Engineer: The target is a PBECR4 domain-containing protein from Vagococcus carniphilus: MCNLLDVVNEFDNKYNGKRFVCHTAYTPVSLFTIKFDNKQLPHLLGLHKIYKSNPAVILDEIITGKITNEKVKRHKNYGYIKDRFSCCLFLNQIFDNDDKMLVYISEIDKRNTMKLDIAFYESLSNKKYVLGLRKISEDTYAPTTFYSVKSNRKEFTNSKRVQINKIDLID

The starting design is a 67-residue minibinder: MTLATVERRLRRLGLDNFDEEAAEAAYNNYPEFGLSPEAYIYEFVRESIIDNGYDDDADELFERIMR

Co-folded model of the target and the binder:
Amino acid sequence: MCNLLDVVNEFDNKYNGKRFVCHTAYTPVSLFTIKFDNKQLPHLLGLHKIYKSNPAVILDEIITGKITNEKVKRHKNYGYIKDRFSCCLFLNQIFDNDDKMLVYISEIDKRNTMKLDIAFYESLSNKKYVLGLRKISEDTYAPTTFYSVKSNRKEFTNSKRVQINKIDLID
Amino acid sequence: MTLATVERRLRRLGLDNFDEEAAEAAYNNYPEFGLSPEAYIYEFVRESIIDNGYDDDADELFERIMR
């Protein structure tokens, strides 16, 4: 189980304020940028299901020790979010390695809003995870959700599966 | 579509394991990274379906709730 303070510190050191430019072999989306911001992290960890404070306050309370793994584990909603504490391990799997990663690009359909614009859907340890991205500007996407799926689920079967050839860090 | 409306629809379908106060706080905080509060409603519904472990009918449930 990942320590919350370590997750917050690692995200701040490696991802906060960074932009990652992803290059693909799929011409319609040959290049897209992922922009990370610390304020995204409490939602990616599912802490919005436990705490009502704004993201900056939640981050500060983790840093100052007011929010701890022990407190979070006692909350009735912990079981729904515990897997999300692997967020930085999942991000590291994408961004630390030279290994090519797969993304799933969904056709945007105004009538079907469950689709994410772009998603990573990969194994980590013995579980499958989704990191969902939504467009925030022309070529730039923000992570909006991170969750585990049961191993027997089939996700993104109607999405275009695309390989990332290269990831460049800007900043 | 409002957060109260989707919460009511989720309850009718037995997907009622969310905390109303926490959901409202998250809705109000969601714009802090450039996304609209309406986008949170879509994510809230999707997460509620996924968190309850529904498998093959997730798209159908989503459409019913967001109808």

How does it sit?

Analyst: The structures and binding effects here are all predictions, not measurements. Binder helix 2 lies along the target's stretch from K39 to P55. Helix 3 presents E43, E47 and D51 to the target's basic K49, R84 and R134, and helix 4 reaches target T113 and M114.

Engineer: What does N to L at binder position 17 do?

Analyst: Predicted binding is reduced. This loop asparagine rests against target Y80 and hydrogen-bonds to it. Leucine cannot make that bond, which may explain the loss, though the variant cannot be placed reliably.

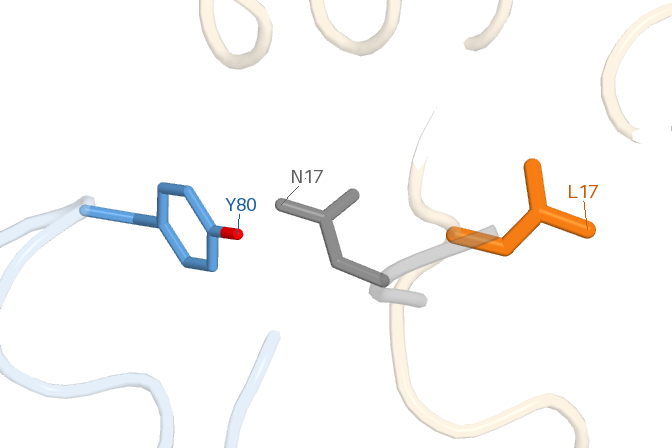
N to L at position 17, with the old side chain gray, the new one orange and target Y80 blue. Here and below, any dashes link polar atoms that lie close in one sampled model; only those that persist from model to model count as bonds in the text.

Engineer: And D to R at position 19?

Analyst: Predicted affinity falls. The loop aspartate only grazes target K52. A positive charge near that lysine could be unfavorable, but the variant's placement is too uncertain to tell.

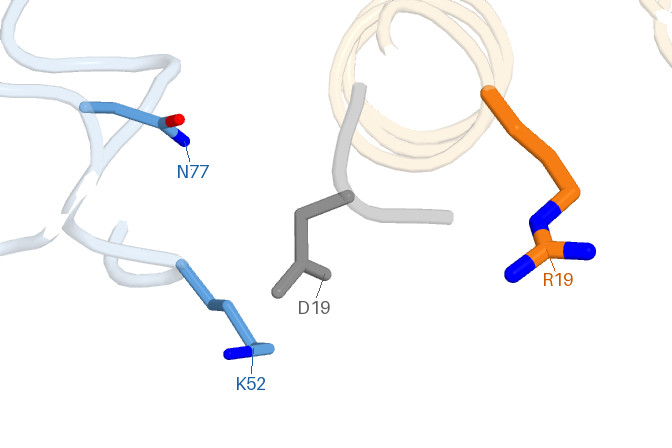
D to R at position 19, overlaid on the earlier pose near target K52 and N77.

Engineer: What about A to S at position 26, L to I at 35 and F to Y at 62?

Analyst: Predicted binding is essentially unchanged. In helix 2, serine meets target H48 more lightly than alanine. The loop isoleucine keeps target T144 but loses I136, while the helix 4 tyrosine trades contact with target M114 for a hydrogen bond to the T113 backbone. Gains and losses may cancel.

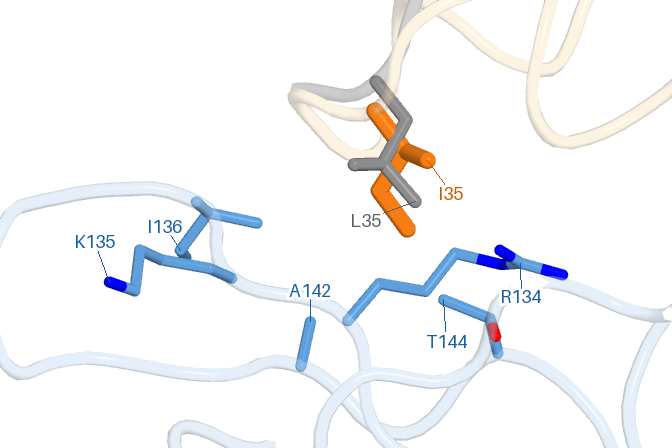
L to I at position 35, near target I136 and T144.

Engineer: How does N to S at position 29 fare?

Analyst: Predicted affinity holds about level. The shorter helix 2 side chain keeps target P55 and lets go of N54, suggesting that the latter contact matters little.

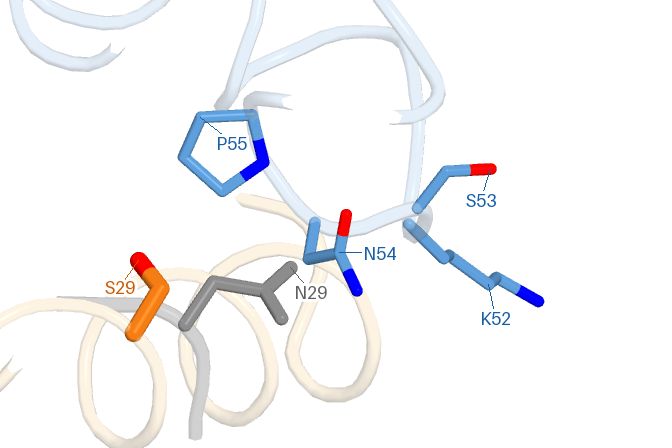
N to S at position 29, beside target N54 and P55.

Engineer: And E to Q at position 43?

Analyst: Predicted binding stays about the same. This helix 3 residue gives up its salt bridge to target R134, but glutamine hydrogen-bonds to target T144 and lies against M114 and T145, which may compensate.

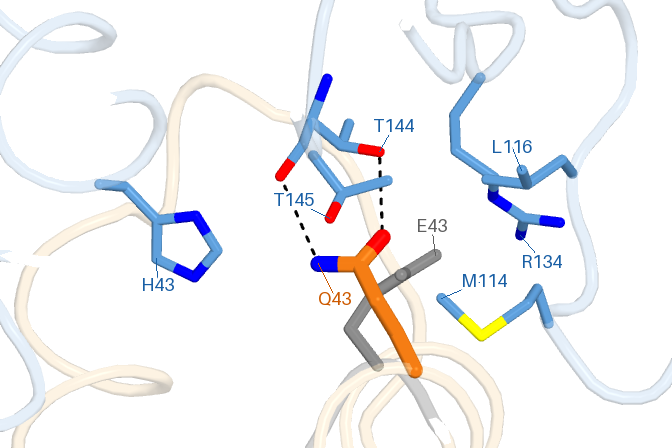
E to Q at position 43, among target M114, R134, T144 and T145.

Engineer: What follows from Y to D at position 42?

Analyst: There is no clear change in predicted affinity. The helix 3 tyrosine only brushes target T113 and R134, and aspartate only brushes target K115, so neither seems to contribute much.

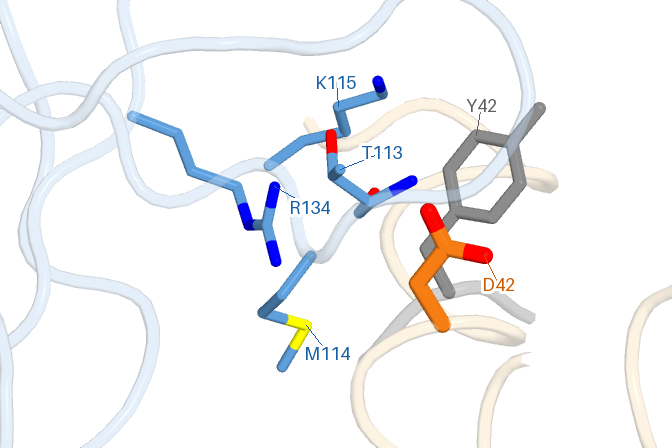
Y to D at position 42, near target T113, K115 and R134.

Engineer: What about D to N at position 55?

Analyst: Predicted binding is roughly unchanged. The loop aspartate is only just within reach of target K150 and R153. The variant has no dependable modelled position, so its contacts cannot explain the result.

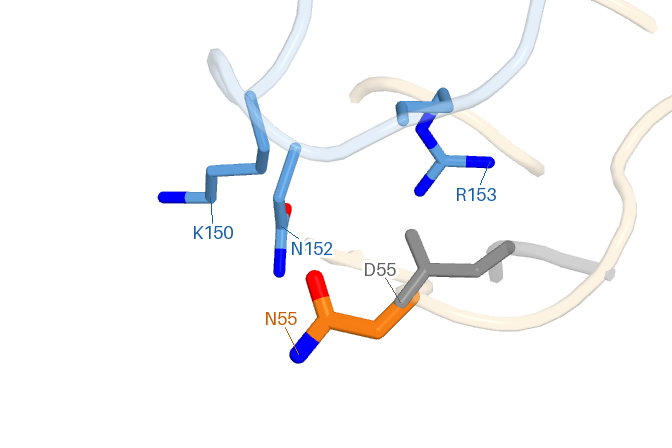
D to N at position 55, near target K150, N152 and R153.

Engineer: And E to W at position 47?

Analyst: Predicted affinity decreases, so the start remains the working design. From helix 3, glutamate forms salt bridges with target K49 and R84 and hydrogen bonds with H48 and T145. A bulky, neutral ring probably suits this polar site poorly, though where the variant sits is unclear.

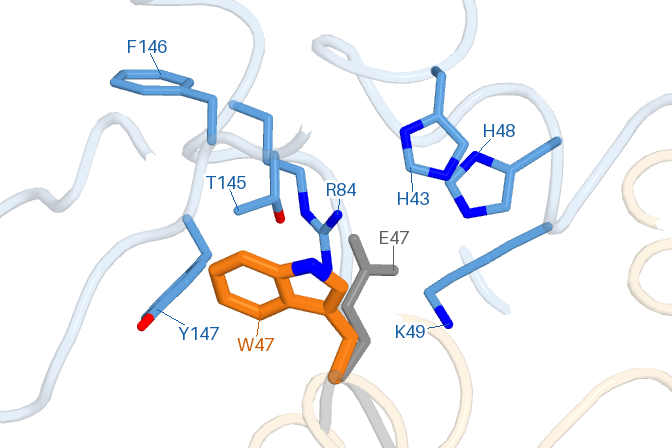
E to W at position 47, overlaid on the earlier pose among target H48, K49, R84 and T145.

Engineer: What does E to D at position 43 do?

Analyst: Predicted binding is improved, and this becomes the working design. Aspartate keeps the salt bridge to target R134 while adding a hydrogen bond to T144 and contact with T145, although binder E47 loses its bond to target H48. Glutamine also reaches those threonines, so the advantage may lie in combining such contacts with a negative charge.

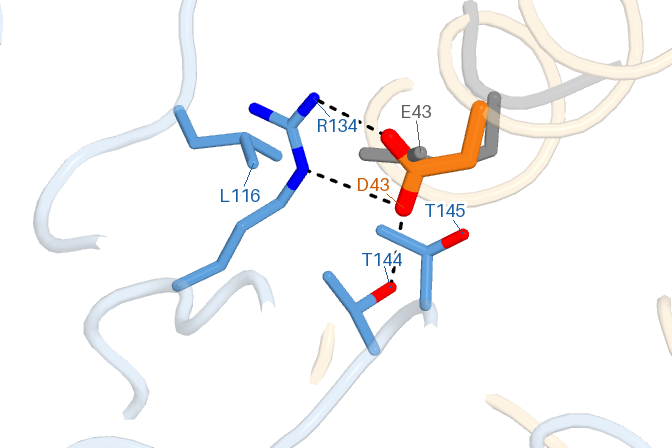
E to D at position 43, with target R134, T144 and T145.

Engineer: How about A to L at position 22, E to D at 47 and I to F at 50?

Analyst: Predicted affinity rises sharply, and all three edits are kept. In helix 2, alanine meets only target K52, whereas leucine spans K49 through K52. Aspartate pairs with target K49 as well as R84, giving up the bond to T145. In helix 3, phenylalanine extends contact from target Y147 to V149 and R153. Binder D59 also gains a salt bridge to target R153, while binder D51 loses one to target R84. Greater nonpolar burial plausibly helps, but no edit can be credited alone.

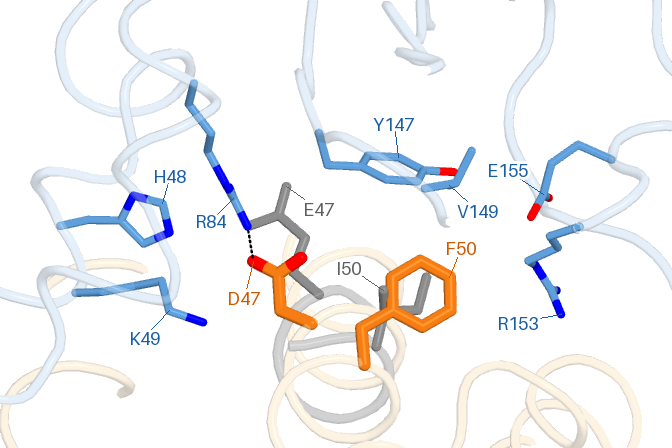
E to D at position 47 and I to F at 50, with target K49, R84, Y147, V149 and R153.

Engineer: And D to E at position 59?

Analyst: Predicted binding is effectively unchanged, so aspartate stays. Either acid reaches target R153 from helix 4. Binder F50 loses contact with target Y147 and V149, without an evident net cost.

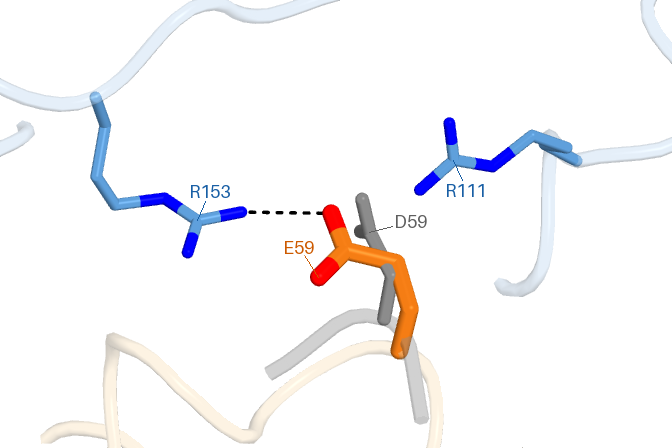
D to E at position 59, near target R111 and R153.

Engineer: What about D to E at position 55?

Analyst: Predicted affinity increases, and the edit joins the working design. By now the loop aspartate has a salt bridge to target K150. Glutamate instead hydrogen-bonds to that residue's backbone and lies along target V149, K150 and R153, while binder D56 takes over the salt bridge. The extra length may let both acids engage. Binder Y30 also gains a hydrogen bond to target R134.

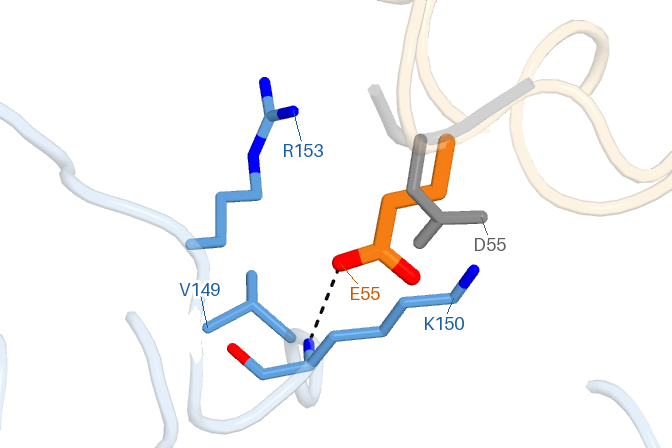
D to E at position 55, beside target V149, K150 and R153.

Engineer: What happens with L to F at position 22, Y to W at 40 and D to Q at 47?

Analyst: Predicted binding is greatly reduced. The edits enlarge the leucine lying along target K49 to K52, enlarge the helix 3 tyrosine against target H43, and neutralize the partner of target K49 and R84. Crowding and lost charge pairing are both possible, but the new arrangement is uncertain and the effects cannot be separated.

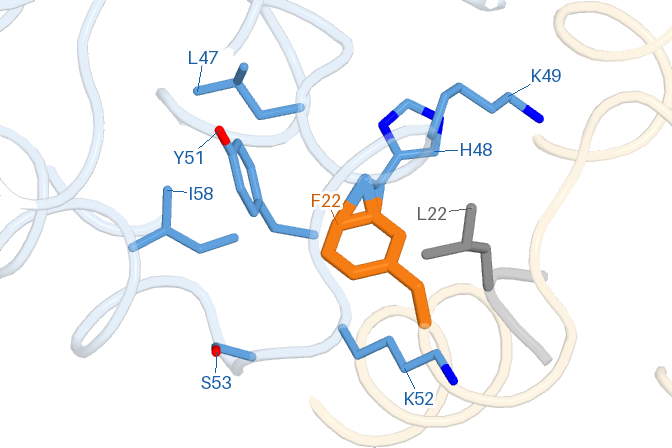
L to F at position 22, near target K49, Y51 and K52.

Engineer: And E to D at position 21, L to E at 35 and D to S at 51?

Analyst: Predicted affinity falls steeply. In helix 2, the shorter acid still pairs with target K52. The loop leucine's contacts with target R134, I136 and T144 disappear, as glutamate finds no stable partner. Serine in helix 3 keeps target Y80 but loses the K49 salt bridge, and binder D43 loses its bridge to target R134. Any of these losses could contribute.

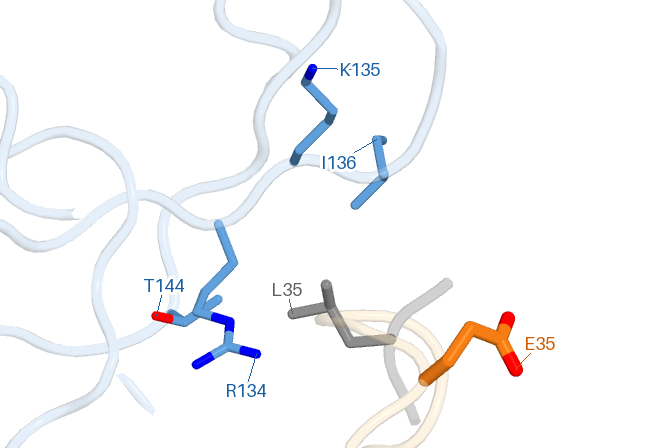
L to E at position 35, near target R134, I136 and T144.

Engineer: What about E to D at position 21 with F to H at 50 and E to A at 55?

Analyst: There is a large decrease in predicted affinity, and the working design stands. The bridge to target K52 again survives. Histidine keeps target Y147 and hydrogen-bonds to R153 but loses V149, while alanine gives up nearly all of glutamate's hold on V149, K150 and R153. Weaker coverage of that patch is a plausible cause, though the edit at 21, never tried alone, cannot be cleared.

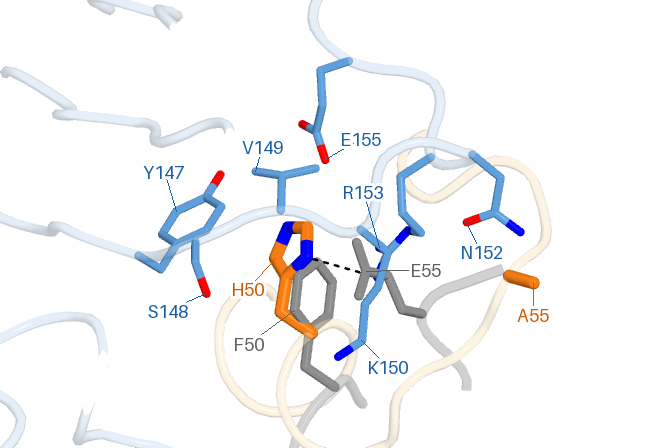
F to H at position 50 and E to A at 55, with target Y147, V149, K150 and R153.

Engineer: And Y to S at position 30, R to H at 46 and N to S at 52?

Analyst: Predicted binding is improved, and all three edits are carried forward. The helix 3 arginine sits close to target R84, another positive charge. Histidine, usually neutral, keeps contact with target M114 and Y147 but loses a hydrogen bond to T145. In helix 2, serine gives up tyrosine's contacts with target H43 and R134, and binder position 52 has no lasting contact either way. Relief of repulsion may outweigh the losses, but no variant isolates it.

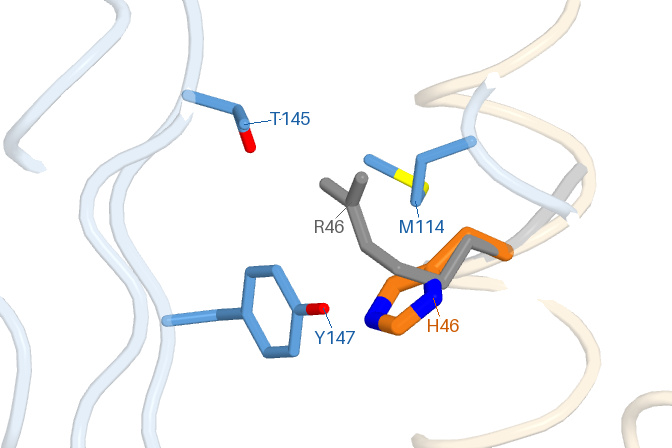
R to H at position 46, with target M114, T145 and Y147.

Engineer: Which design is best overall?

Analyst: That one, with predicted binding greatly improved over the start. It carries L22, S30, D43, H46, D47, F50, S52 and E55: MTLATVERRLRRLGLDNFDEELAEAAYNNSPEFGLSPEAYIYDFVHDSIFDSGYEDDADELFERIMR

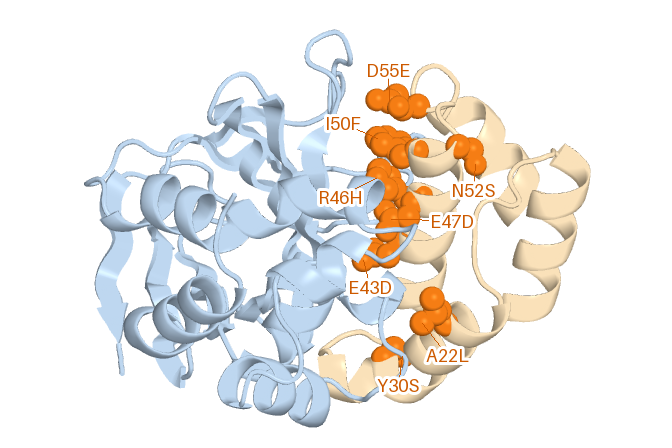
The final complex, with the target pale blue, the binder pale orange and side chains that differ from the start as orange spheres.

Engineer: What does this target want from a binder?

Analyst: The predictions favor short acids along helix 3: binder D43 facing target R134, D47 facing target K49 and R84, and D51 facing target K49. At binder position 55 they favor the longer glutamate, against target K150 and R153, and at 17 an asparagine that can hydrogen-bond to target Y80.

Around these, they favor nonpolar contacts: binder L22 along target K49 to K52, F33 against target P42, H43, P55 and I58, L35 against target T144, and F50 near target R153. Binder H46 covers target M114 and Y147. These preferences are less certain, since they rest on combined edits, and F33 is never varied.

The predictions disfavor leucine at binder position 17, arginine at 19 and tryptophan at 47. More tentatively, they argue against a positive charge near target R84, extra bulk at binder positions 22 and 40, an acid at 35, neutralizing 47 or 51, and smaller side chains at 50 and 55.